The nanobody in this thread covers a patch of its target with a greasy middle and an acidic rim. One side of a helix supplies a methionine, a tyrosine and some small polar residues, while the loops beside it bring a leucine, a phenylalanine and several acids. The target is G patch domain-containing protein 11-like from Rhagoletis pomonella, possibly just one domain of it. Every structure here is a computed model, and every verdict on binding is a prediction read from such a model, not a measurement.

Target sequence: ADERFAIGALKRCQLTCETIDVENGIKEPELSWFWPERESNLSEEANEAPEDIAIADDISDEEEFTPIEKLEMLTSYLRTSYKFCFWCGVHYKDQEDMSTNCPGEARDDH
Starting nanobody: QVQLQESGGGLVQAGGSLRLSCAASGSTVGDYPLGWYRQAPGKQREFVAISLIVLDFYAGSVKGRFTISRDNAKNTVYLQMNSLEPEDTAVYYCNVIEGRTWYWGQGTQVTVSA

Here is the predicted structure of the unmutated complex.
């Protein structure tokens, strides 16, 4: 149940992360799963990198992290990089604003 | 071509400390995500720590005990492991994630005796 919720929340968080990253001039995600998986993204990597090592390593991304770990990492990234709380849906002015007005880092704090 | 070489593993008693090093060539460690992973006998490789450009993130089982760091001048990433437990016994791998490609080292054995 918690894992299934995390999978759904992660998809929404990925969309949010891509939007904010792009608005801030970021051209590619720091980790591939920070942004939503897309057909052109997967197809292009599979087509352009038929090399055994590169393709295998891309696939292992999902095996290296649980959905809960991915969500925690991505929500932490947004807080650190943009003072944005995914759970509140709020861009805070600065760290002090976020520390004062955000209930906490985790979903359960909201 | 990116090459990674881990060192610093060994045998240590529970409660002890080790510092692993991972020297990189063919890539600049300051530009990319870097991580440490481990694999115990008969288990899948699991995440330990990753250093993103803006933050470091740790697996729950090692948080507070392990610290990832980098030395960009030496093109080296480190894992400081404190308060080691027998359950930390594994082969430890460093990696670099350059774009969508994950480059791995050969691993260094860490064994923690009770």
């Amino acid at each position: 149940a918690d894992e299934r919720f995390a999978i759904g929340a992660l998809k929404r968080c990925q969309l949010t992360c891509e939007t904010i990253d792009v608005e801030n001039g970021i051209k590619e995600p720091e980790l591939s799963w920070f942004w939503p998986e897309r057909e052109s993204n997967l197809s292009e990597e599979a087509n352009e990198a038929p090399e055994d090592i590169a393709i295998a390593d891309d696939i292992s991304d999902e095996e290296e992290f649980t959905p809960i770990e991915k969500l925690e990492m991505l929500t932490s990234y947004l807080r650190t990089s943009y003072k944005f709380c995914f759970w509140c849906g709020v861009h805070y002015k600065d760290q002090e604003d976020m520390s004062t007005n955000c209930p906490g880092e985790a979903r359960d704090d909201h | 071509q990116v090459q990674l070489q881990e060192s610093g593993g060994g045998l240590v008693q529970a409660g002890g400390s080790l510092r692993l090093s991972c020297a990189a060539s063919g890539s600049t460690v300051g530009d990319y995500p870097l991580g440490w992973y481990r694999q115990a006998p008969g288990k899948q490789r699991e995440f330990v720590a990753i250093s993103l450009i803006v933050l470091d993130f740790y697996a729950g089982s090692v948080k507070g005990r392990f610290t990832i760091s980098r030395d960009n001048a030496k093109n080296t990433v480190y894992l400081q492991m404190n308060s080691l437990e027998p359950e930390d016994t594994a082969v430890y791998y460093c990696n670099v994630i350059e774009g969508r490609t994950w480059y791995w080292g050969q691993g260094t054995q860490v064994t923690v005796s009770a």

Numbering is sequential along each chain, so it won't match the usual antibody schemes. In the starting model, CDR2 does much of the work. The binder's L52 sits against the target's E30, L31, F34 and M73, L55 and V54 lie along S76, Y77 and T80, and F57 covers E72 and M73. P33 in CDR1 and I97 in CDR3 touch L31, W102 in CDR3 rests on D61 and E64, and framework residues Y37 and F47 reach F65. Each mutant below is built on the working design, meaning the best one so far.

The I50H/L52W mutant changes two neighbors in CDR2. It is thought to leave this binder far less able to bind the target, so the working design stays. I50 touches L31 and M73, and L52 fills the space between E30, L31, F34 and M73. The mutant's model is too uncertain to show what replaces those contacts. My inference is that polar histidine and bulky tryptophan both suit this greasy pocket poorly, but the pair can't be separated.

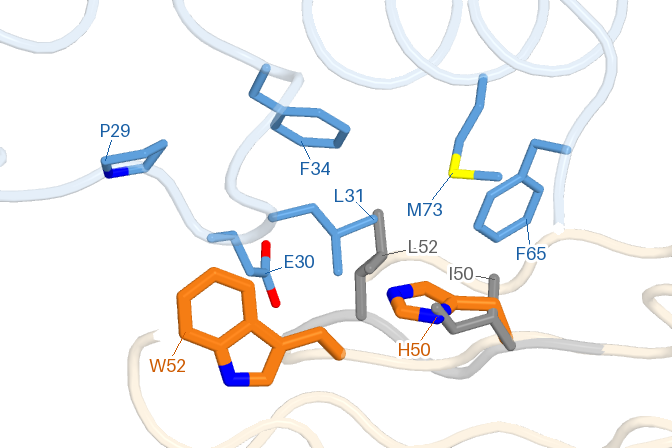
I50H/L52W laid onto the earlier design's pose, with the old side chains in gray, the new ones in orange and the target's P29, E30, L31, F34, F65 and M73 in blue. The close-ups each come from a single predicted structure, whose polar contacts are dashed; a bond that most other predictions lack is treated as absent in the text.

Next is L55H/R100K/W102E, one mutation in CDR2 and two in CDR3. Its predicted binding outcome, with the working design as the point of comparison, is a large loss, and nothing is carried forward. L55 packs against S76, Y77 and T80, W102 against D61 and E64, and R100 only grazes S32 and N41. No trustworthy new contacts can be read. W102E puts a negative charge where the target already has two, so repulsion is a likely contributor, though the shares of the three mutations are unknown.

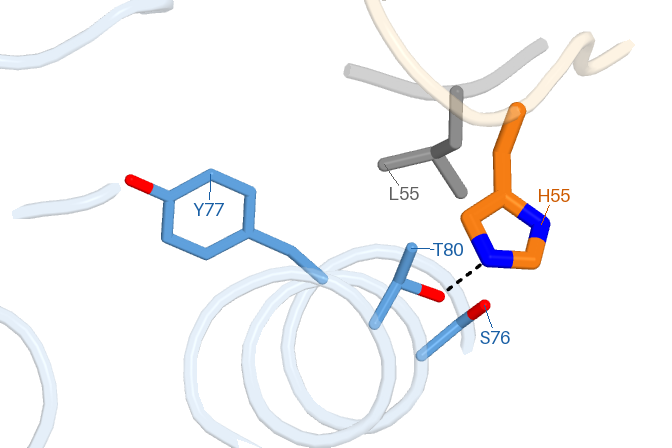
L55H beside the target's S76, Y77 and T80.

The L52F/V54N mutant goes back to CDR2. Introducing the pair is predicted to lower binding to the target, a plain drop, and the working design is kept. L52 has the same E30, L31, F34 and M73 surroundings as before, and V54 touches Y77 and T80. The modelled pose is again too shaky to give new contacts. Phenylalanine is greasy like leucine but larger, so a tight fit around position 52 may be part of the problem. V54N came along too, so that stays a guess.

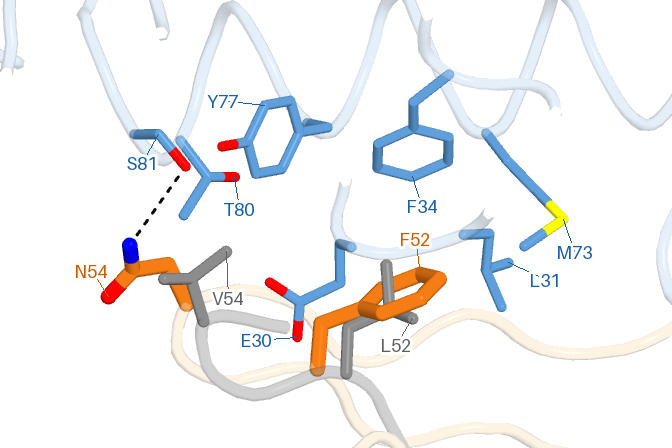
L52F/V54N with the target's E30, L31, F34, M73, Y77, T80 and S81.

The F57R/R100N mutant pairs the end of CDR2 with CDR3. It is expected to be a much weaker binder than the working design, which remains in place. F57 lies on the target's E72 and M73, while R100 has only slight contact with S32 and N41. The new contacts can't be resolved. An arginine near E72 sounds attractive on charge, but it gives up the aromatic surface over M73, and that loss probably matters more here.

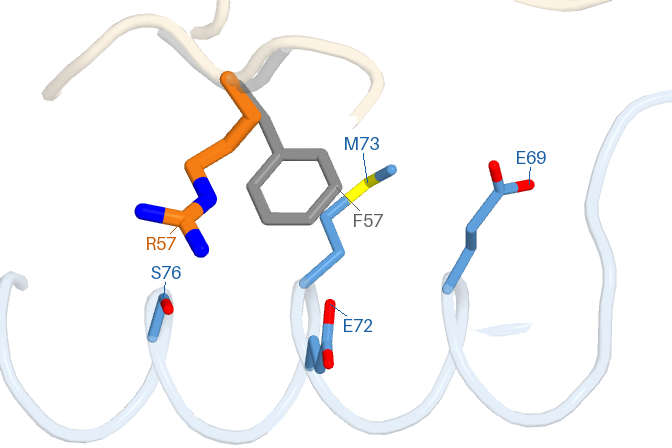
F57R laid onto the earlier design's pose, near the target's E69, E72, M73 and S76.

F57M/T101I keeps both new side chains greasy. This mutant is thought to leave the binder far less able to bind the target, and it is dropped. The residue being replaced at 57 is again the one covering E72 and M73, whereas T101 in CDR3 has no steady contact with the target. The model doesn't settle on a reliable arrangement. Methionine is hydrophobic but has no ring, which hints that position 57 wants aromaticity and not just grease, with T101I as a confounder.

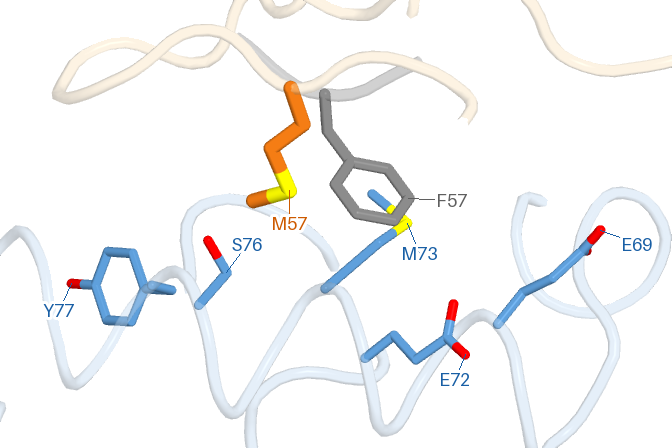
F57M with the target's E69, E72, M73, S76 and Y77.

T28D/V29I sits in CDR1. Against the working design, the predicted binding outcome is a wash, and the working design doesn't change. Neither T28 nor V29 holds a steady contact with the target, and neither do D28 and I29. The framework residue F47 picks up a contact with the target's E69, without visible benefit. Side chains that don't meet the target would be expected to have little direct say.

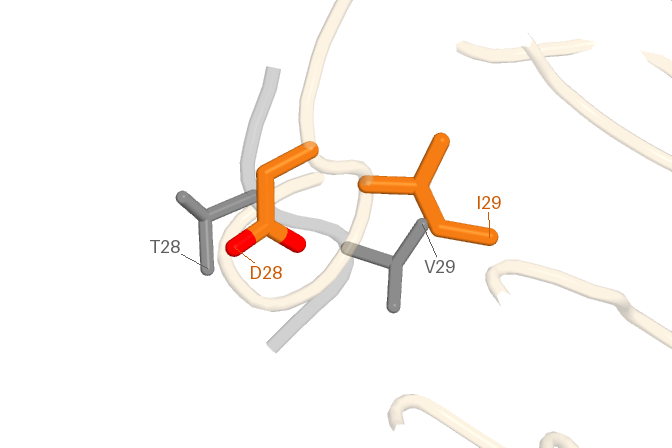
T28D/V29I, where no target residue is close enough to be drawn.

V54S is a single mutation in CDR2. Introducing it is predicted to leave binding to the target about intact, so V54 stays in the working design. V54 packs on Y77 and T80. S54 keeps Y77 and gains hydrogen bonds to E30, one of them from its backbone. Elsewhere, Y37 makes a hydrogen bond to the backbone of E64 and F47 reaches E69, while P33 loses E30 and I50 loses L31. The likeliest reading is a trade, with new polar contacts paying for lost greasy ones.

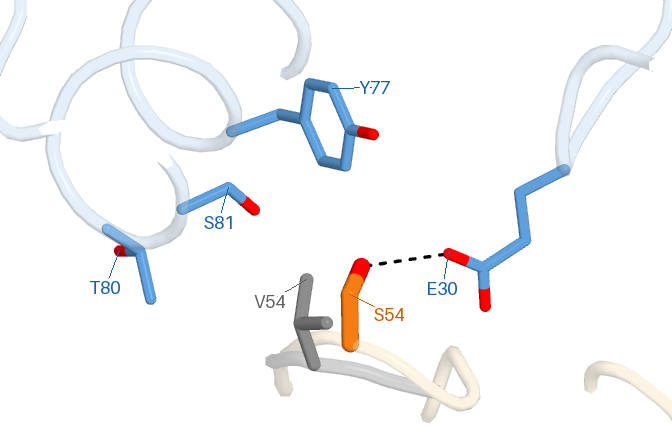
V54S with the target's E30, Y77, T80 and S81.

P33G/I53V touches CDR1 and CDR2. This mutant is predicted to be a weaker binder than the working design, by a plain margin, and isn't adopted. P33 packs on E30 and L31, and G33 has no steady contact at all. V53 keeps what I53 had, a backbone hydrogen bond to E30 plus packing on it. I50 also loses L31, and L52 loses M73. Glycine has no side chain to cover L31, so P33G looks like the more likely culprit, though the two weren't tested apart.

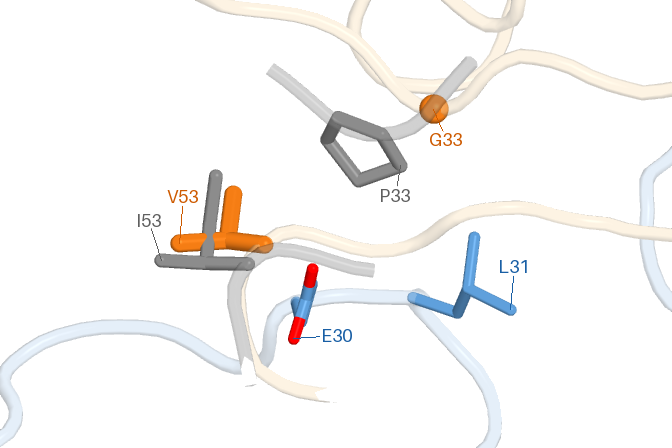
P33G/I53V with the target's E30 and L31.

T101L puts a larger, greasier residue in CDR3. The mutant is thought to leave this binder just about as able to bind the target, and T101 is retained. T101 has no steady contact, and L101 only brushes the target's A54. That small touch seems too little to change the prediction.

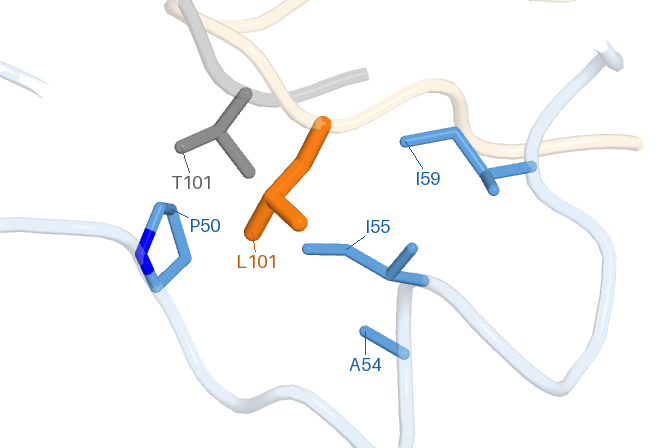
T101L with the target's P50, A54, I55 and I59.

F57Q/R100H/Y103S combines CDR2 with two CDR3 positions. Measured against the working design, its predicted binding outcome is a large loss, and it goes no further. F57 is the residue with real contacts, on E72 and M73. R100 barely meets S32 and N41, and Y103 meets nothing steadily. The replacement contacts are unclear. Glutamine is polar and has no ring, so it probably covers M73 poorly, but three mutations share the blame.

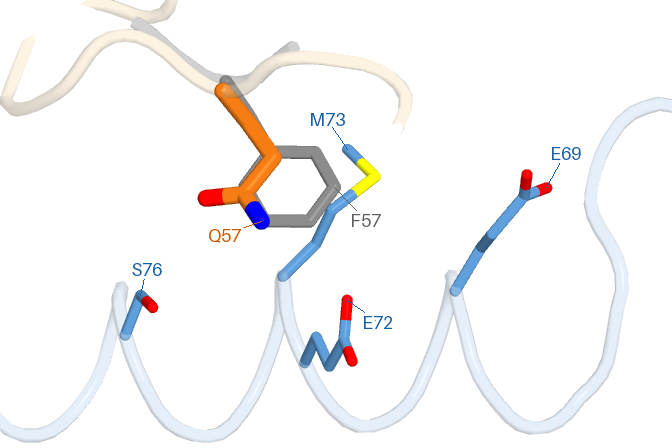
F57Q with the target's E69, E72, M73 and S76.

F57R/T101F brings arginine back to position 57 with a different partner. Introducing the pair is predicted to lower binding to the target by a lot, and the working design holds. The contacts at stake are again those of F57 with E72 and M73, since T101 has none that are steady. No dependable new pose emerges. As before, arginine's charge probably doesn't make up for the missing aromatic surface.

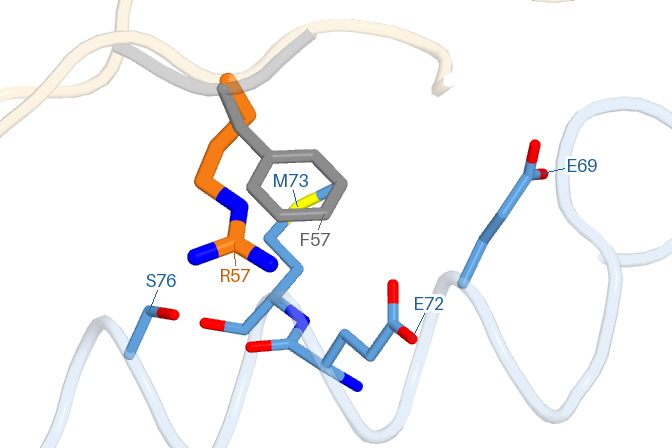
F57R laid onto the earlier design's pose, with the target's E69, E72, M73 and S76.

I53R/T101V changes CDR2 and CDR3 together. This mutant is predicted to be a stronger binder than the working design, and both mutations are carried forward. The listed contacts barely explain it. R53 keeps the backbone hydrogen bond to E30 and the packing on it, and V101, like T101, has no steady contact. A positive charge beside acidic E30 is a plausible help, but credit can't be assigned to either mutation alone.

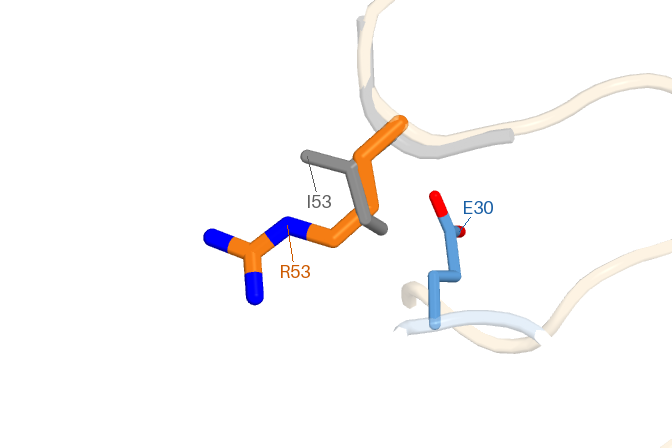
I53R beside the target's E30.

L55I swaps one greasy CDR2 residue for another. The mutant is thought to leave this binder about as able to bind the target as before, so L55 stays. In the current model, L55 packs on S76 and Y77, and I55 spreads over M73, S76, Y77 and T80. The wider contact brings no clear predicted gain, perhaps because the two side chains are so alike in size and greasiness.

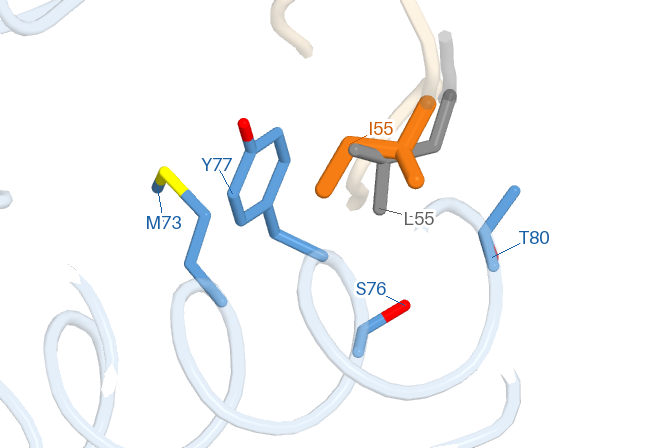
L55I with the target's M73, S76, Y77 and T80.

W102A trims a large CDR3 side chain to a small one. The predicted binding outcome, compared with the working design, is a gain, and A102 is carried forward. On contacts alone this is surprising. W102 has a hydrogen bond to D61 and packs on D61, E64 and F65, while A102 touches nothing steadily. One possible reason is that a bulky aromatic ring is a poor match for this acidic corner, but the contacts don't prove it.

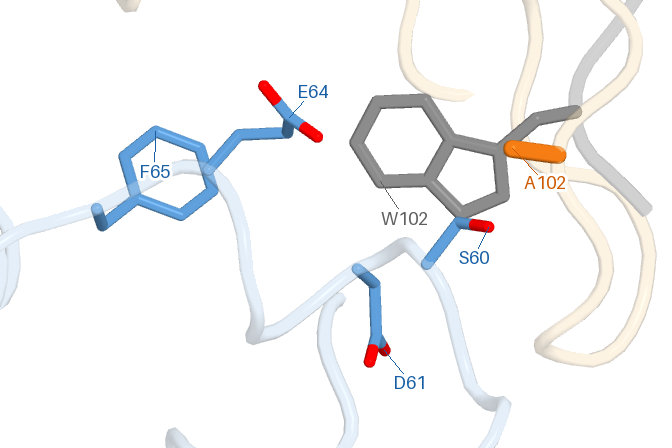
W102A with the target's S60, D61, E64 and F65.

D31N/E98I/R100F spans CDR1 and CDR3. Introducing these mutations is predicted to raise binding to the target, and all three join the working design. D31 only grazes E30 and N31 has no steady contact, nor does position 98 before or after. R100 packs on S32, whereas F100 packs on P29, L31, S32 and I59, with backbone-to-backbone hydrogen bonds to S60 and D61. Y37 also gains F65, R45 gains E64 and I97 gains L31. A greasy aromatic suits P29, L31 and I59, so R100F is the likeliest driver, though it wasn't tested alone.

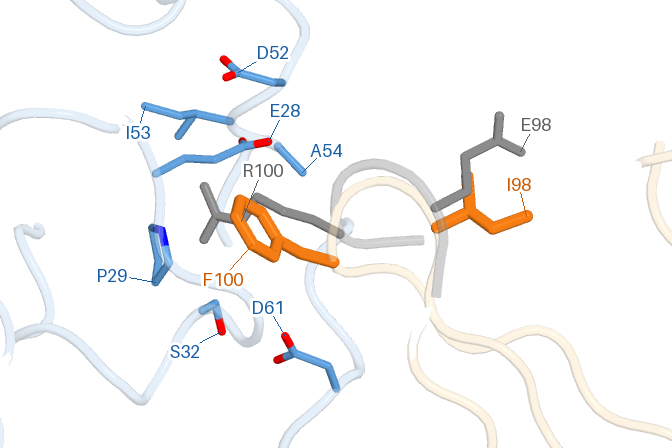
E98I/R100F with the target's E28, P29, S32, D52, I53, A54 and D61.

V101Y enlarges the residue next to F100. This mutant is predicted to be a weaker binder than the working design, by a plain margin, and V101 stays. V101 packs on D58, and Y101 moves to I59. Meanwhile, F100 loses its backbone hydrogen bonds to S60 and D61. The bulk of tyrosine probably disturbs its neighbor.

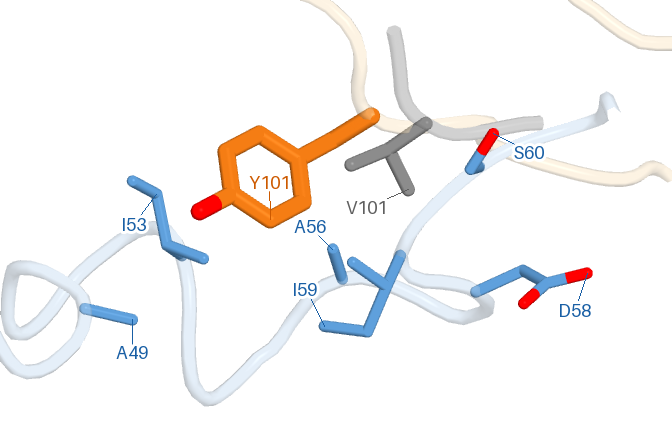
V101Y with the target's A49, I53, A56, D58, I59 and S60.

That makes the best design the starting nanobody plus D31N, I53R, E98I, R100F, T101V and W102A. It is predicted to bind far better than the start, and its modelled interface is confident.

Final nanobody: QVQLQESGGGLVQAGGSLRLSCAASGSTVGNYPLGWYRQAPGKQREFVAISLRVLDFYAGSVKGRFTISRDNAKNTVYLQMNSLEPEDTAVYYCNVIIGFVAYWGQGTQVTVSA

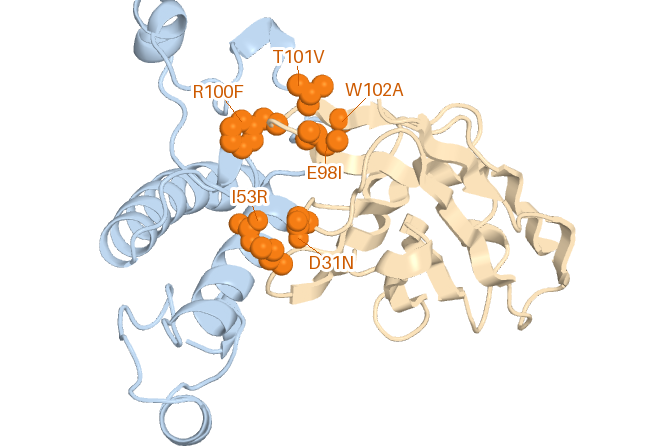
The whole final complex, with the target in pale blue, the binder in pale orange and the side chains that differ from the start as orange spheres.

So what does this target want from a binder? The predictions favor a greasy CDR2 against the helix. Keep F57 aromatic over E72 and M73, since every mutant that lost it did much worse, although each carried other mutations. Keep leucine at 52, where larger aromatics appeared only in losing pairs. Position 55 accepts leucine or isoleucine, and 54 tolerates valine or serine. P33 seems worth keeping over L31, and arginine at 53 is a reasonable choice beside E30.

In CDR3, the predictions favor phenylalanine at 100 against P29, L31 and I59, a small residue at 102, and valine rather than tyrosine at 101 once F100 is in place. On the framework, R45 forms a salt bridge with E64 in the final model, and Y37 and F47 cover F65. The things to avoid are polar swaps in the greasy center, extra negative charge near D61 and E64, and bulk that could push F100 out of place. The advice on polar swaps and negative charge rests on combined mutations, so test those one at a time before leaning on them.